Substitutions in an antibody Fv against an AraC-type domain

The target was a bacterial AraC-type arabinose-binding/dimerisation domain.

Target sequence: MLVELGKYKNLSEKDISEILMKEGFKRVYVWEDYPGSYYPEHSHEFYSAHIVLEGEIKIKTSEGEFVFRKGDRFDVEKGEIHSAKIGPKGCRYIVGEK

Starting heavy and light chains, each numbered sequentially: VH: DVQLKQSGPGLVQPSQSLSITCTVSGFPLADYQIHWVRQSPGKGLEWLGVIGGENYKNYNAAFISRLTISKDNSKSQVFFKMNSLQANDTGIYYCGREAWRRIIDYWGQGTSVTVSS VL: DIQMTQTTSSLSASLGDRVTISCRASQDIYSFLNWYQQKPDGTVKLLIYYDDKLASGVPSRFSGSGSGTDYSLTISNLEQEDIATYFCQQSYSLPLTFGGGTKLEIK

Structure prediction before any mutation:
Amino acid sequence: MLVELGKYKNLSEKDISEILMKEGFKRVYVWEDYPGSYYPEHSHEFYSAHIVLEGEIKIKTSEGEFVFRKGDRFDVEKGEIHSAKIGPKGCRYIVGEK
Amino acid sequence: DVQLKQSGPGLVQPSQSLSITCTVSGFPLADYQIHWVRQSPGKGLEWLGVIGGENYKNYNAAFISRLTISKDNSKSQVFFKMNSLQANDTGIYYCGREAWRRIIDYWGQGTSVTVSS
Amino acid sequence: DIQMTQTTSSLSASLGDRVTISCRASQDIYSFLNWYQQKPDGTVKLLIYYDDKLASGVPSRFSGSGSGTDYSLTISNLEQEDIATYFCQQSYSLPLTFGGGTKLEIK
């Protein structure tokens, strides 16, 4: 899992979306998860980047647990097994898929 | 196995309240979001609301004034209550479990509700 | 609110046929499009999620495709048990919204 902490904190949603499009992500969208939601272990058949705009998300992989907040990025590999726990105020983030 | 079992037939009298209990098994209710959806002859399938972790709730604006969703995690039960039923509230009411990103992967069997005048 | 439109309300086909059911969203839903099967007894099951992912236990004769605002469900080699009403649903934003349904009958 690729991790970049704080790199995007001062960038607009438009700037972040343009960065992801320039990196070759085919679909770029904003997603908002419910406060306190839990998503048990799963994987995807695509590579995805996630840049947190508001709130908090905890991601658990075989390598450990990570908490991401505004300006943080995490990328999930194809087939990478992970679970997610959404913070008490929800989490809104930009997603890029390829 | 994941199951959502709904209470029996709903209220049939106008202006009364509808109460449905959705009892879940095969997963911990505290970790999952439960949606309510109804099907009516005039409007097809309509999303009514969701209750989730940390007692998060969101209601369809058309129903917010008369709808209450609550739960008891220790009993694995979700409670649906809708007040002031009228004839156009006739339909089948479903509870459903959210899997990932608001996808409803398991549905209750439905509760048939008839509101006669 | 995102409107979901299934222009075909009913469809008749023969056993073994290939049928396609269309669904259109009023705006981009980024492939957050799910398909549900409702049997005549009222039982509802998830068939397809995230545009083209097959739900657990669903036969491979069911498939989904689409992007942006336009999506479809295809049933190949139609069987008697496929008599049902098929609903599309967007899960991108609240309120969740459903297409009007397509009732499939076997001749």
């Amino acid at each position: 899992m690729l991790v970049e902490l704080g790199k995007y904190k001062n960038l607009s949603e438009k700037d972040i979306s343009e960065i992801l499009m320039k990196e070759g992500f085919k679909r770029v969208y904003v997603w908002e998860d419910y406060p306190g939601s839990y998503y048990p272990e799963h994987s995807h058949e695509f590579y995805s980047a996630h840049i947190v705009l508001e709130g908090e998300i905890k991601i658990k992989t075989s390598e450990g647990e990570f908490v991401f907040r505004k300006g943080d990025r995490f990328d999930v590999e194809k087939g990478e097994i992970h679970s997610a726990k959404i913070g008490p105020k929800g989490c809104r983030y930009i997603v890029g898929e390829k | 196995d994941v199951q959502l079992k709904q209470s029996g037939p709903g209220l049939v009298q106008p202006s009364q309240s509808l109460s449905i209990t959705c009892t879940v098994s095969g997963f911990p209710l505290a970790d999952y979001q439960i949606h309510w959806v109804r099907q009516s002859p005039g409007k097809g399938l309509e999303w009514l609301g969701v209750i989730g972790g940390e007692n998060y709730k969101n209601y369809n604006a058309a129903f917010i004034s008369r709808l209450t969703i609550s739960k008891d995690n220790s009993k694995s039960q979700v409670f649906f209550k809708m007040n002031s039923l009228q004839a156009n509230d006739t339909g089948i009411y479903y509870c459903g479990r959210e899997a990932w990103r608001r996808i409803i992967d398991y549905w209750g069997q439905g509760t048939s509700v008839t509101v006669s005048s | 609110d995102i409107q979901m439109t299934q222009t075909t309300s009913s469809l008749s086909a023969s056993l073994g046929d290939r049928v396609t059911i269309s669904c259109r969203a009023s705006q981009d839903i980024y492939s957050f499009l799910n398909w549900y099967q409702q049997k005549p007894d009222g039982t509802v099951k998830l068939l397809i999620y995230y545009d083209d992912k097959l739900a657990s236990g669903v036969p491979s004769r069911f498939s989904g495709s689409g992007s942006g605002t336009d999506y479809s469900l295809t049933i190949s080699n139609l069987e008697q048990e496929d008599i049902a009403t098929y609903f599309c649903q967007q899960s991108y934003s609240l309120p969740l919204t459903f297409g009007g349904g397509t009732k499939l009958e076997i001749k």

Every structure and effect on binding described here was computed, not measured.

The first mutant changed heavy Arg101 to Val and heavy Arg102 to Ile, and the prediction was much weaker binding. Both arginines had rested against target Trp31. Heavy Arg101 had also hydrogen-bonded to target Tyr29 and Tyr93, and heavy Arg102 to target Tyr34 and the Glu32 backbone. Short hydrocarbon side chains cannot make those bonds, a plausible cause, although the mutant could not be placed reliably on the target.

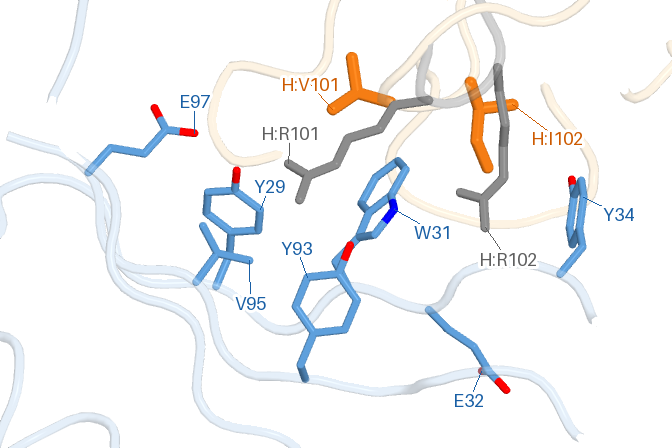
Heavy Arg101 to Val and Arg102 to Ile near target Tyr29, Trp31 and Tyr34, with old side chains gray, new ones orange and target residues blue. In every panel, a dashed line is a polar contact in that particular model; only those that persist from model to model count as bonds in the text.

After heavy Tyr56 to Arg, Glu98 to Gln and Trp100 to Tyr, with light Phe32 to Val, predicted binding fell. Heavy Arg56 left target Tyr34 and reached Pro88, while heavy Tyr100 exchanged target Tyr39 for His42. Light Val32 kept target Trp31 but lost Tyr29. Thinner packing around these tyrosines may have outweighed the new contacts.

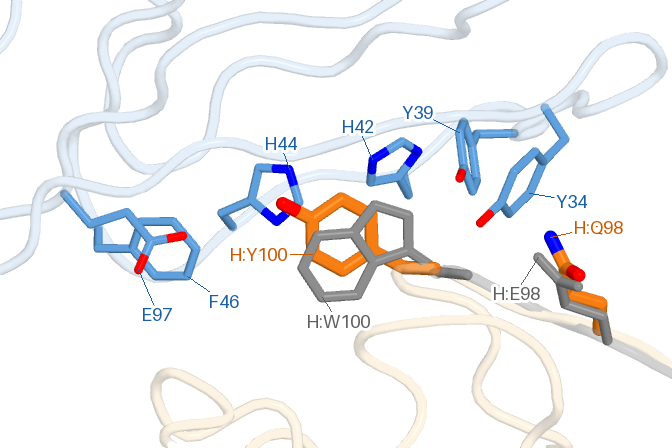
Heavy Trp100 to Tyr and Glu98 to Gln near target Tyr34, Tyr39, His42 and His44.

Computationally, the mutant carrying heavy Tyr56 to Asp and Arg101 to Pro bound better than the starting design, and it became the parent. The binder shifted, and heavy Asp56 hydrogen-bonded to target Tyr34 and lay against Gly36 and Ser37, whereas the old ring had covered target Tyr34 and Pro35. Heavy Pro101 gave up the arginine's hydrogen bonds but still met target Trp31, suggesting that a compact nonpolar ring sufficed there. Neither substitution was tested alone.

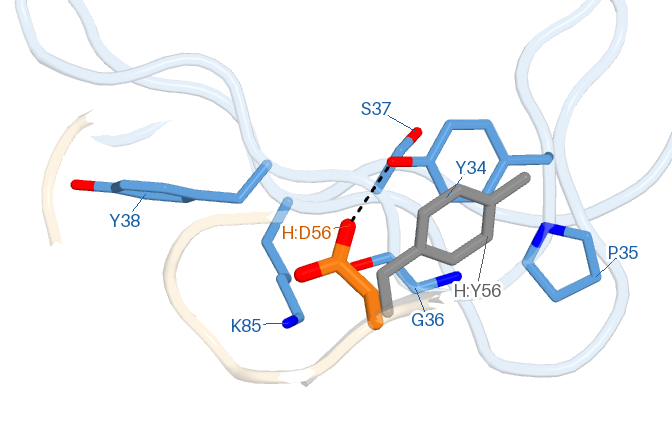
Heavy Tyr56 to Asp near target Tyr34, Gly36 and Ser37, with the old binder laid onto the new pose.

With heavy Gly53 to Thr and Trp100 to Pro in place, modelled binding was far worse than the parent's. Heavy Thr53 reached target Tyr38, but heavy Glu54 lost that contact and heavy Asp56 let go of target Tyr34. The proline also abandoned the tryptophan's contacts with target Tyr39 and His44, so either substitution could have been responsible.

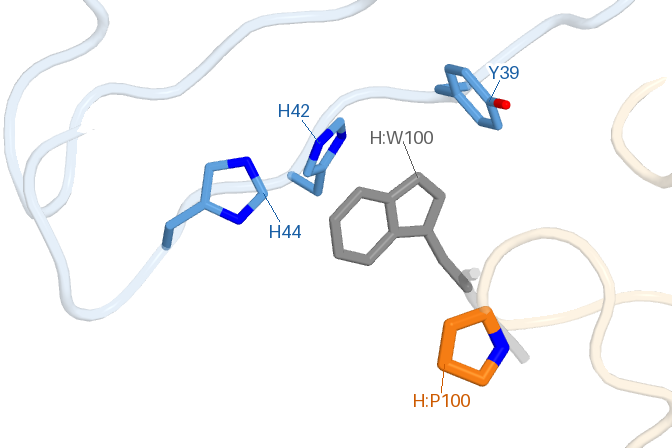
Heavy Trp100 to Pro near target Tyr39, His42 and His44.

The mutant pairing heavy Gly53 to Thr with heavy Ile104 to Met looked like a large step backward in the predictions. Heavy position 104 made no lasting contact before or after. The threonine bonded to the target Gly36 backbone and met Tyr38, yet heavy Glu54 and Asp56 lost the same contacts again. A branched side chain in place of glycine may have displaced its CDR-H2 neighbours.

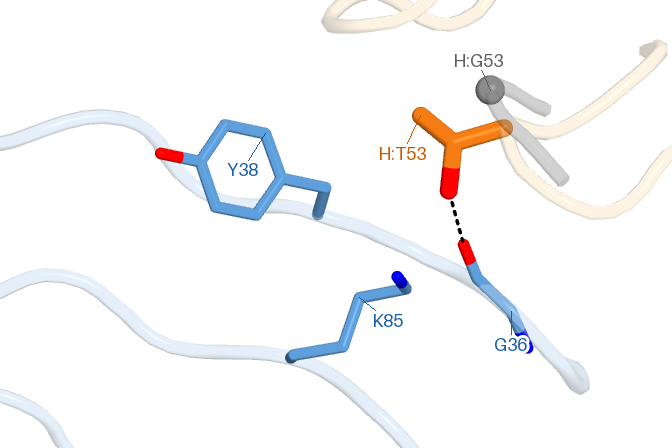
Heavy Gly53 to Thr near target Gly36 and Tyr38, with the old binder laid onto the new pose.

Introduced into the parent, heavy Gly52 to Ala produced a loss in predicted binding. The glycine had grazed target Tyr34, and the alanine only skimmed Pro35, Gly36 and Ser37. Despite some new packing elsewhere, heavy Gln33 lost its hydrogen bond to target Tyr34, and heavy Glu54 its salt bridge to target Lys85. The methyl group apparently disturbed polar contacts without finding a snug fit.

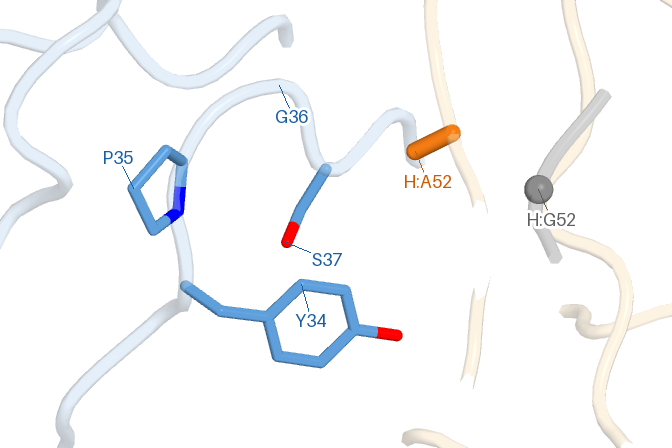
Heavy Gly52 to Ala near target Tyr34, Pro35, Gly36 and Ser37.

The computed estimate was that heavy Ala99 to Lys left binding about the same, and the parent was kept. Neither side chain held a contact with the target, which probably explains why the added length and charge mattered little.

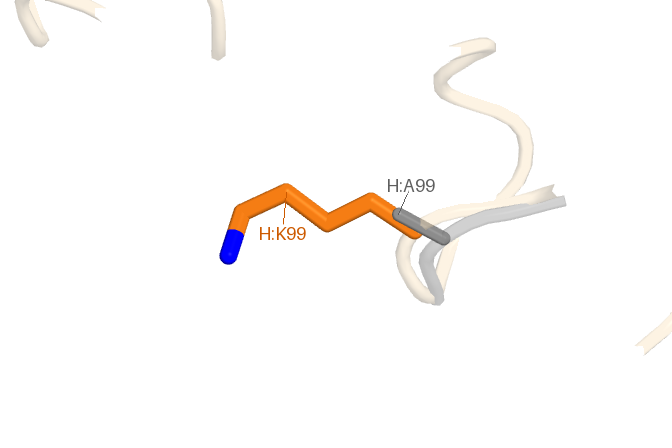
Heavy Ala99 to Lys, with no target residue close enough to draw.

After heavy Lys57 to Thr and Ile103 to Arg, predicted binding dropped sharply. The lysine had only brushed target Tyr34, and neither the isoleucine nor the new residues engaged the target. The effect was probably indirect, since heavy Gln33 and Asp56 both lost their hydrogen bonds to target Tyr34.

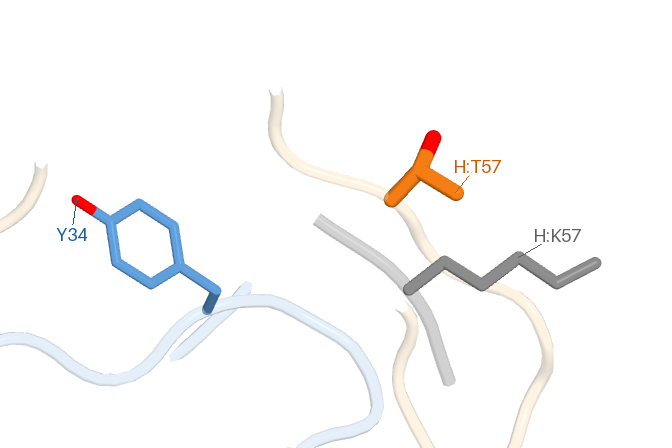
Heavy Lys57 to Thr near target Tyr34.

Computationally, the mutant carrying only heavy Trp100 to Pro bound far less favorably than the parent. The broad indole ring in CDR-H3 had covered target Tyr39 and His44, whereas the proline held neither, and heavy Pro101 slipped off target Trp31. Nothing seemed to replace the lost aromatic packing.

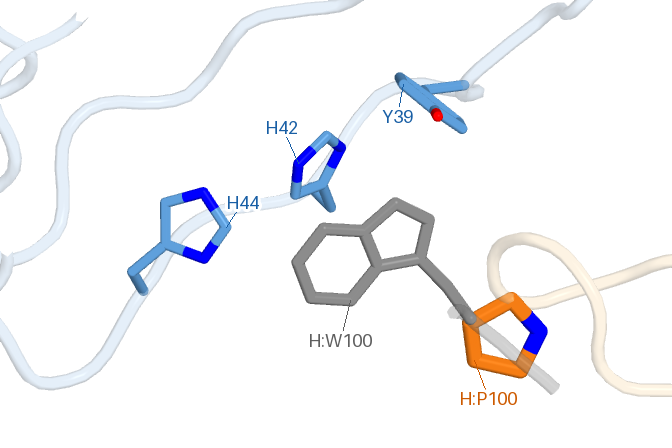
Heavy Trp100 to Pro beside target Tyr39, His42 and His44.

With heavy Asp31 to Gly in place, the target was predicted to be engaged about as well as by the parent, which was retained. Both residues merely grazed target Pro40, so the carboxylate in CDR-H1 was probably contributing little.

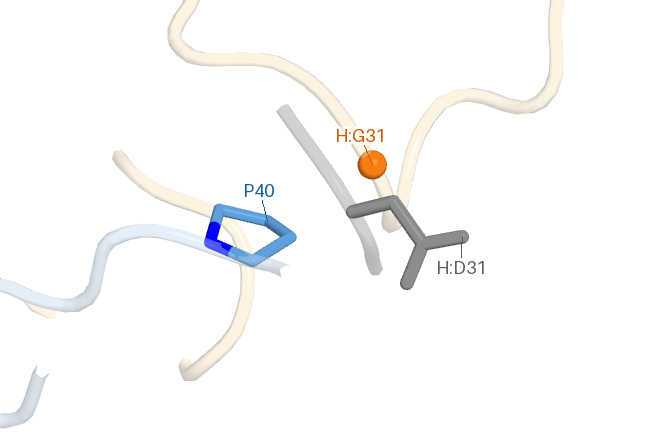
Heavy Asp31 to Gly near target Pro40.

The mutant combining heavy Asn58 to Thr and Trp100 to Pro with light Asp51 to Ala and Asp52 to Ser looked like an improvement in predicted binding, and it became the parent. Here heavy Pro100 did settle against target Tyr39, though not His44. Heavy Thr58 kept the asparagine's contact with target Tyr34. Heavy Asp56 left that ring, while heavy Gln33 moved against it and bonded to the target Tyr38 backbone. The light substitutions removed negative charge at positions without stable target contact. The accompanying changes seemingly made the proline acceptable, but the contacts did not reveal which mattered.

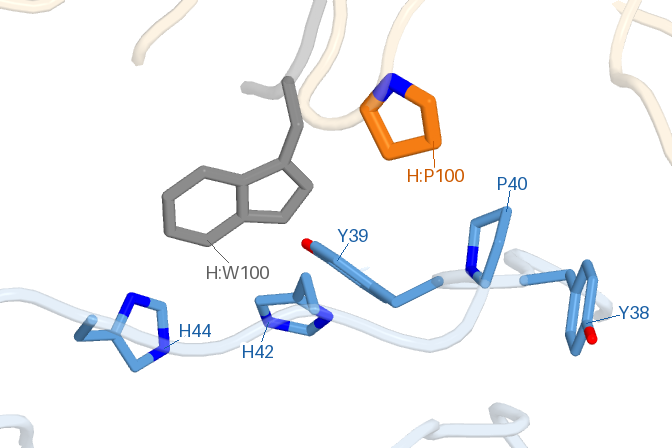
Heavy Trp100 to Pro near target Tyr38, Tyr39 and His44.

Introduced into this parent, light Leu94 to Phe reduced predicted binding. Both side chains reached target Tyr34 from CDR-L3, but with phenylalanine present, heavy Arg102 no longer rested on that tyrosine. The larger, stiffer ring may have crowded a site shared by the two chains.

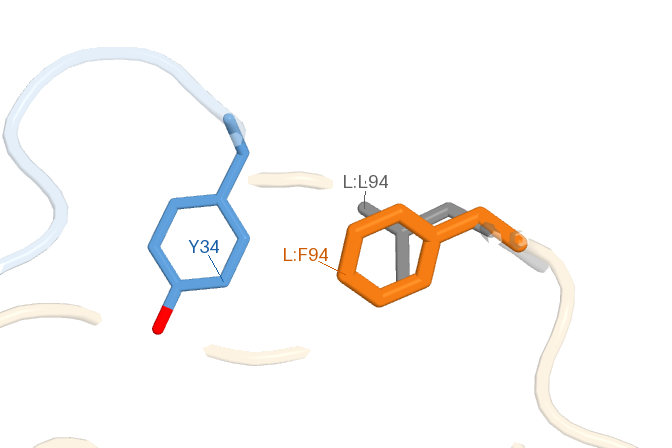
Light Leu94 to Phe beside target Tyr34.

For heavy Glu98 to Asp and Arg102 to Val, together with light Tyr30 to Arg and Ser31 to Tyr, the expectation was much weaker binding. In the parent, heavy Glu98 hydrogen-bonded to target Tyr34, and heavy Arg102 spanned target Trp31 and Tyr34 while bonding to the Glu32 backbone. Light Tyr30 lay against target Tyr29, and light Ser31 skimmed target Arg27. The shorter heavy side chains may have lacked the necessary reach, but no dependable model of the complex emerged.

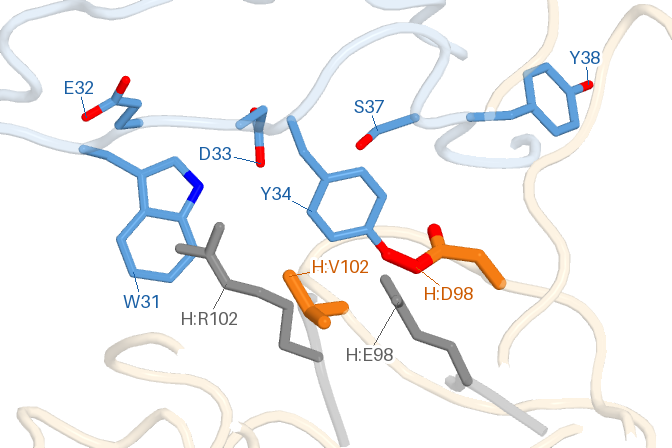
Heavy Arg102 to Val and Glu98 to Asp near target Trp31, Glu32 and Tyr34.

After heavy Gln33 to Ile, Pro100 to Leu and Arg102 to Ala, with light Tyr92 to Arg, modelled binding fell steeply. Heavy Pro100 had met target Tyr39, and the other three had hydrogen-bonded to the target backbone: heavy Gln33 at Tyr38, heavy Arg102 at Glu32 and light Tyr92 at Val30. Disturbing these anchors together was a likely cause, though the mutant's position on the target was too uncertain to confirm it.

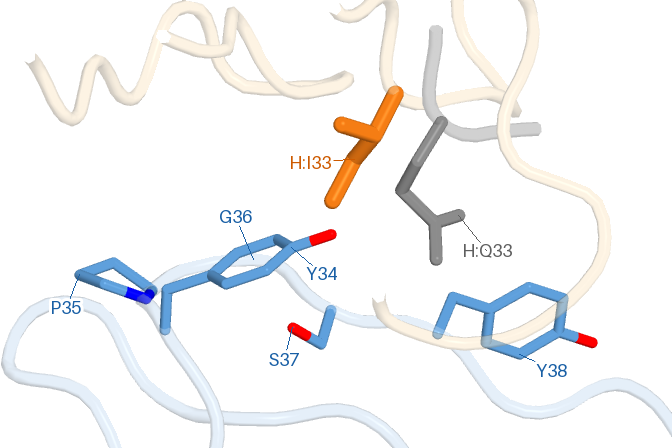
Heavy Gln33 to Ile near target Tyr34, Ser37 and Tyr38.

Computationally, the mutant carrying heavy Thr58 to Glu and Pro100 to Trp bound comparably to the parent, and it was not carried forward. The glutamate still touched target Tyr34, and the tryptophan regained target His44. Heavy Asp56 recovered its hydrogen bond to target Tyr34, but heavy Glu98 lost its own, and heavy Gln33 released the target Tyr38 backbone. Gains and losses apparently cancelled.

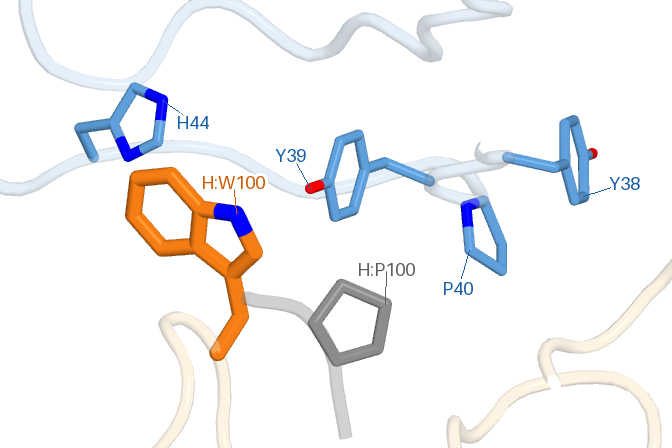
Heavy Pro100 to Trp near target Tyr38, Tyr39 and His44.

With heavy Gly52 to Ala in place, the target was predicted to be engaged better than by the parent, and the substitution was kept. The glycine had held no contact, whereas the alanine sat against target Gly36. Heavy Asp31 also gained packing with target Tyr38, and heavy Gln33 with target Ser37. This substitution had cost the earlier parent polar contacts, so the intervening changes had probably made room for the methyl group.

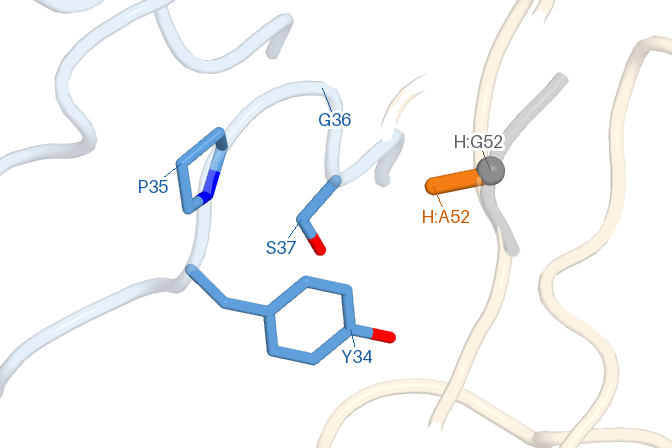
Heavy Gly52 to Ala beside target Tyr34, Pro35, Gly36 and Ser37.

That mutant was the best overall, with a confidently modelled interface and far better predicted binding than the starting design. It carried heavy Gly52 to Ala, Tyr56 to Asp, Asn58 to Thr, Trp100 to Pro and Arg101 to Pro, plus light Asp51 to Ala and Asp52 to Ser.

Final sequences: VH: DVQLKQSGPGLVQPSQSLSITCTVSGFPLADYQIHWVRQSPGKGLEWLGVIAGENDKTYNAAFISRLTISKDNSKSQVFFKMNSLQANDTGIYYCGREAPPRIIDYWGQGTSVTVSS VL: DIQMTQTTSSLSASLGDRVTISCRASQDIYSFLNWYQQKPDGTVKLLIYYASKLASGVPSRFSGSGSGTDYSLTISNLEQEDIATYFCQQSYSLPLTFGGGTKLEIK

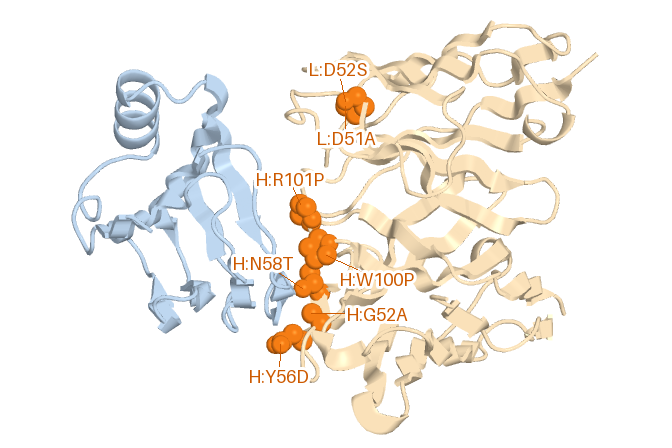
The whole final complex, with the target pale blue, the binder pale orange and side chains that differ from the start as orange spheres.

The predictions favor a binder that covers this target's aromatic side chains and hydrogen-bonds to the backbone beside them. Aromatic residues at light positions 30, 32 and 92 suit target Tyr29 and Trp31. Glutamine at heavy 33 and arginine at heavy 102 supply both packing and backbone bonds, and every mutant lacking that arginine fared far worse, though always with other substitutions. Around target Tyr34, the favored arrangement is a hydrogen bond from heavy Glu98 amid modestly sized side chains: heavy Val50, heavy Thr58 and leucine rather than phenylalanine at light 94.

Near target Pro35 and Gly36, the predictions favor small residues, with aspartate at heavy 56, alanine at heavy 52 and glycine rather than threonine at heavy 53. Compact prolines at heavy 100 and 101 can cover target Tyr39 and Trp31. Heavy Ala52 and Pro100 each lowered predicted binding in an earlier parent, however, so they are favored only alongside the substitutions that came to surround them.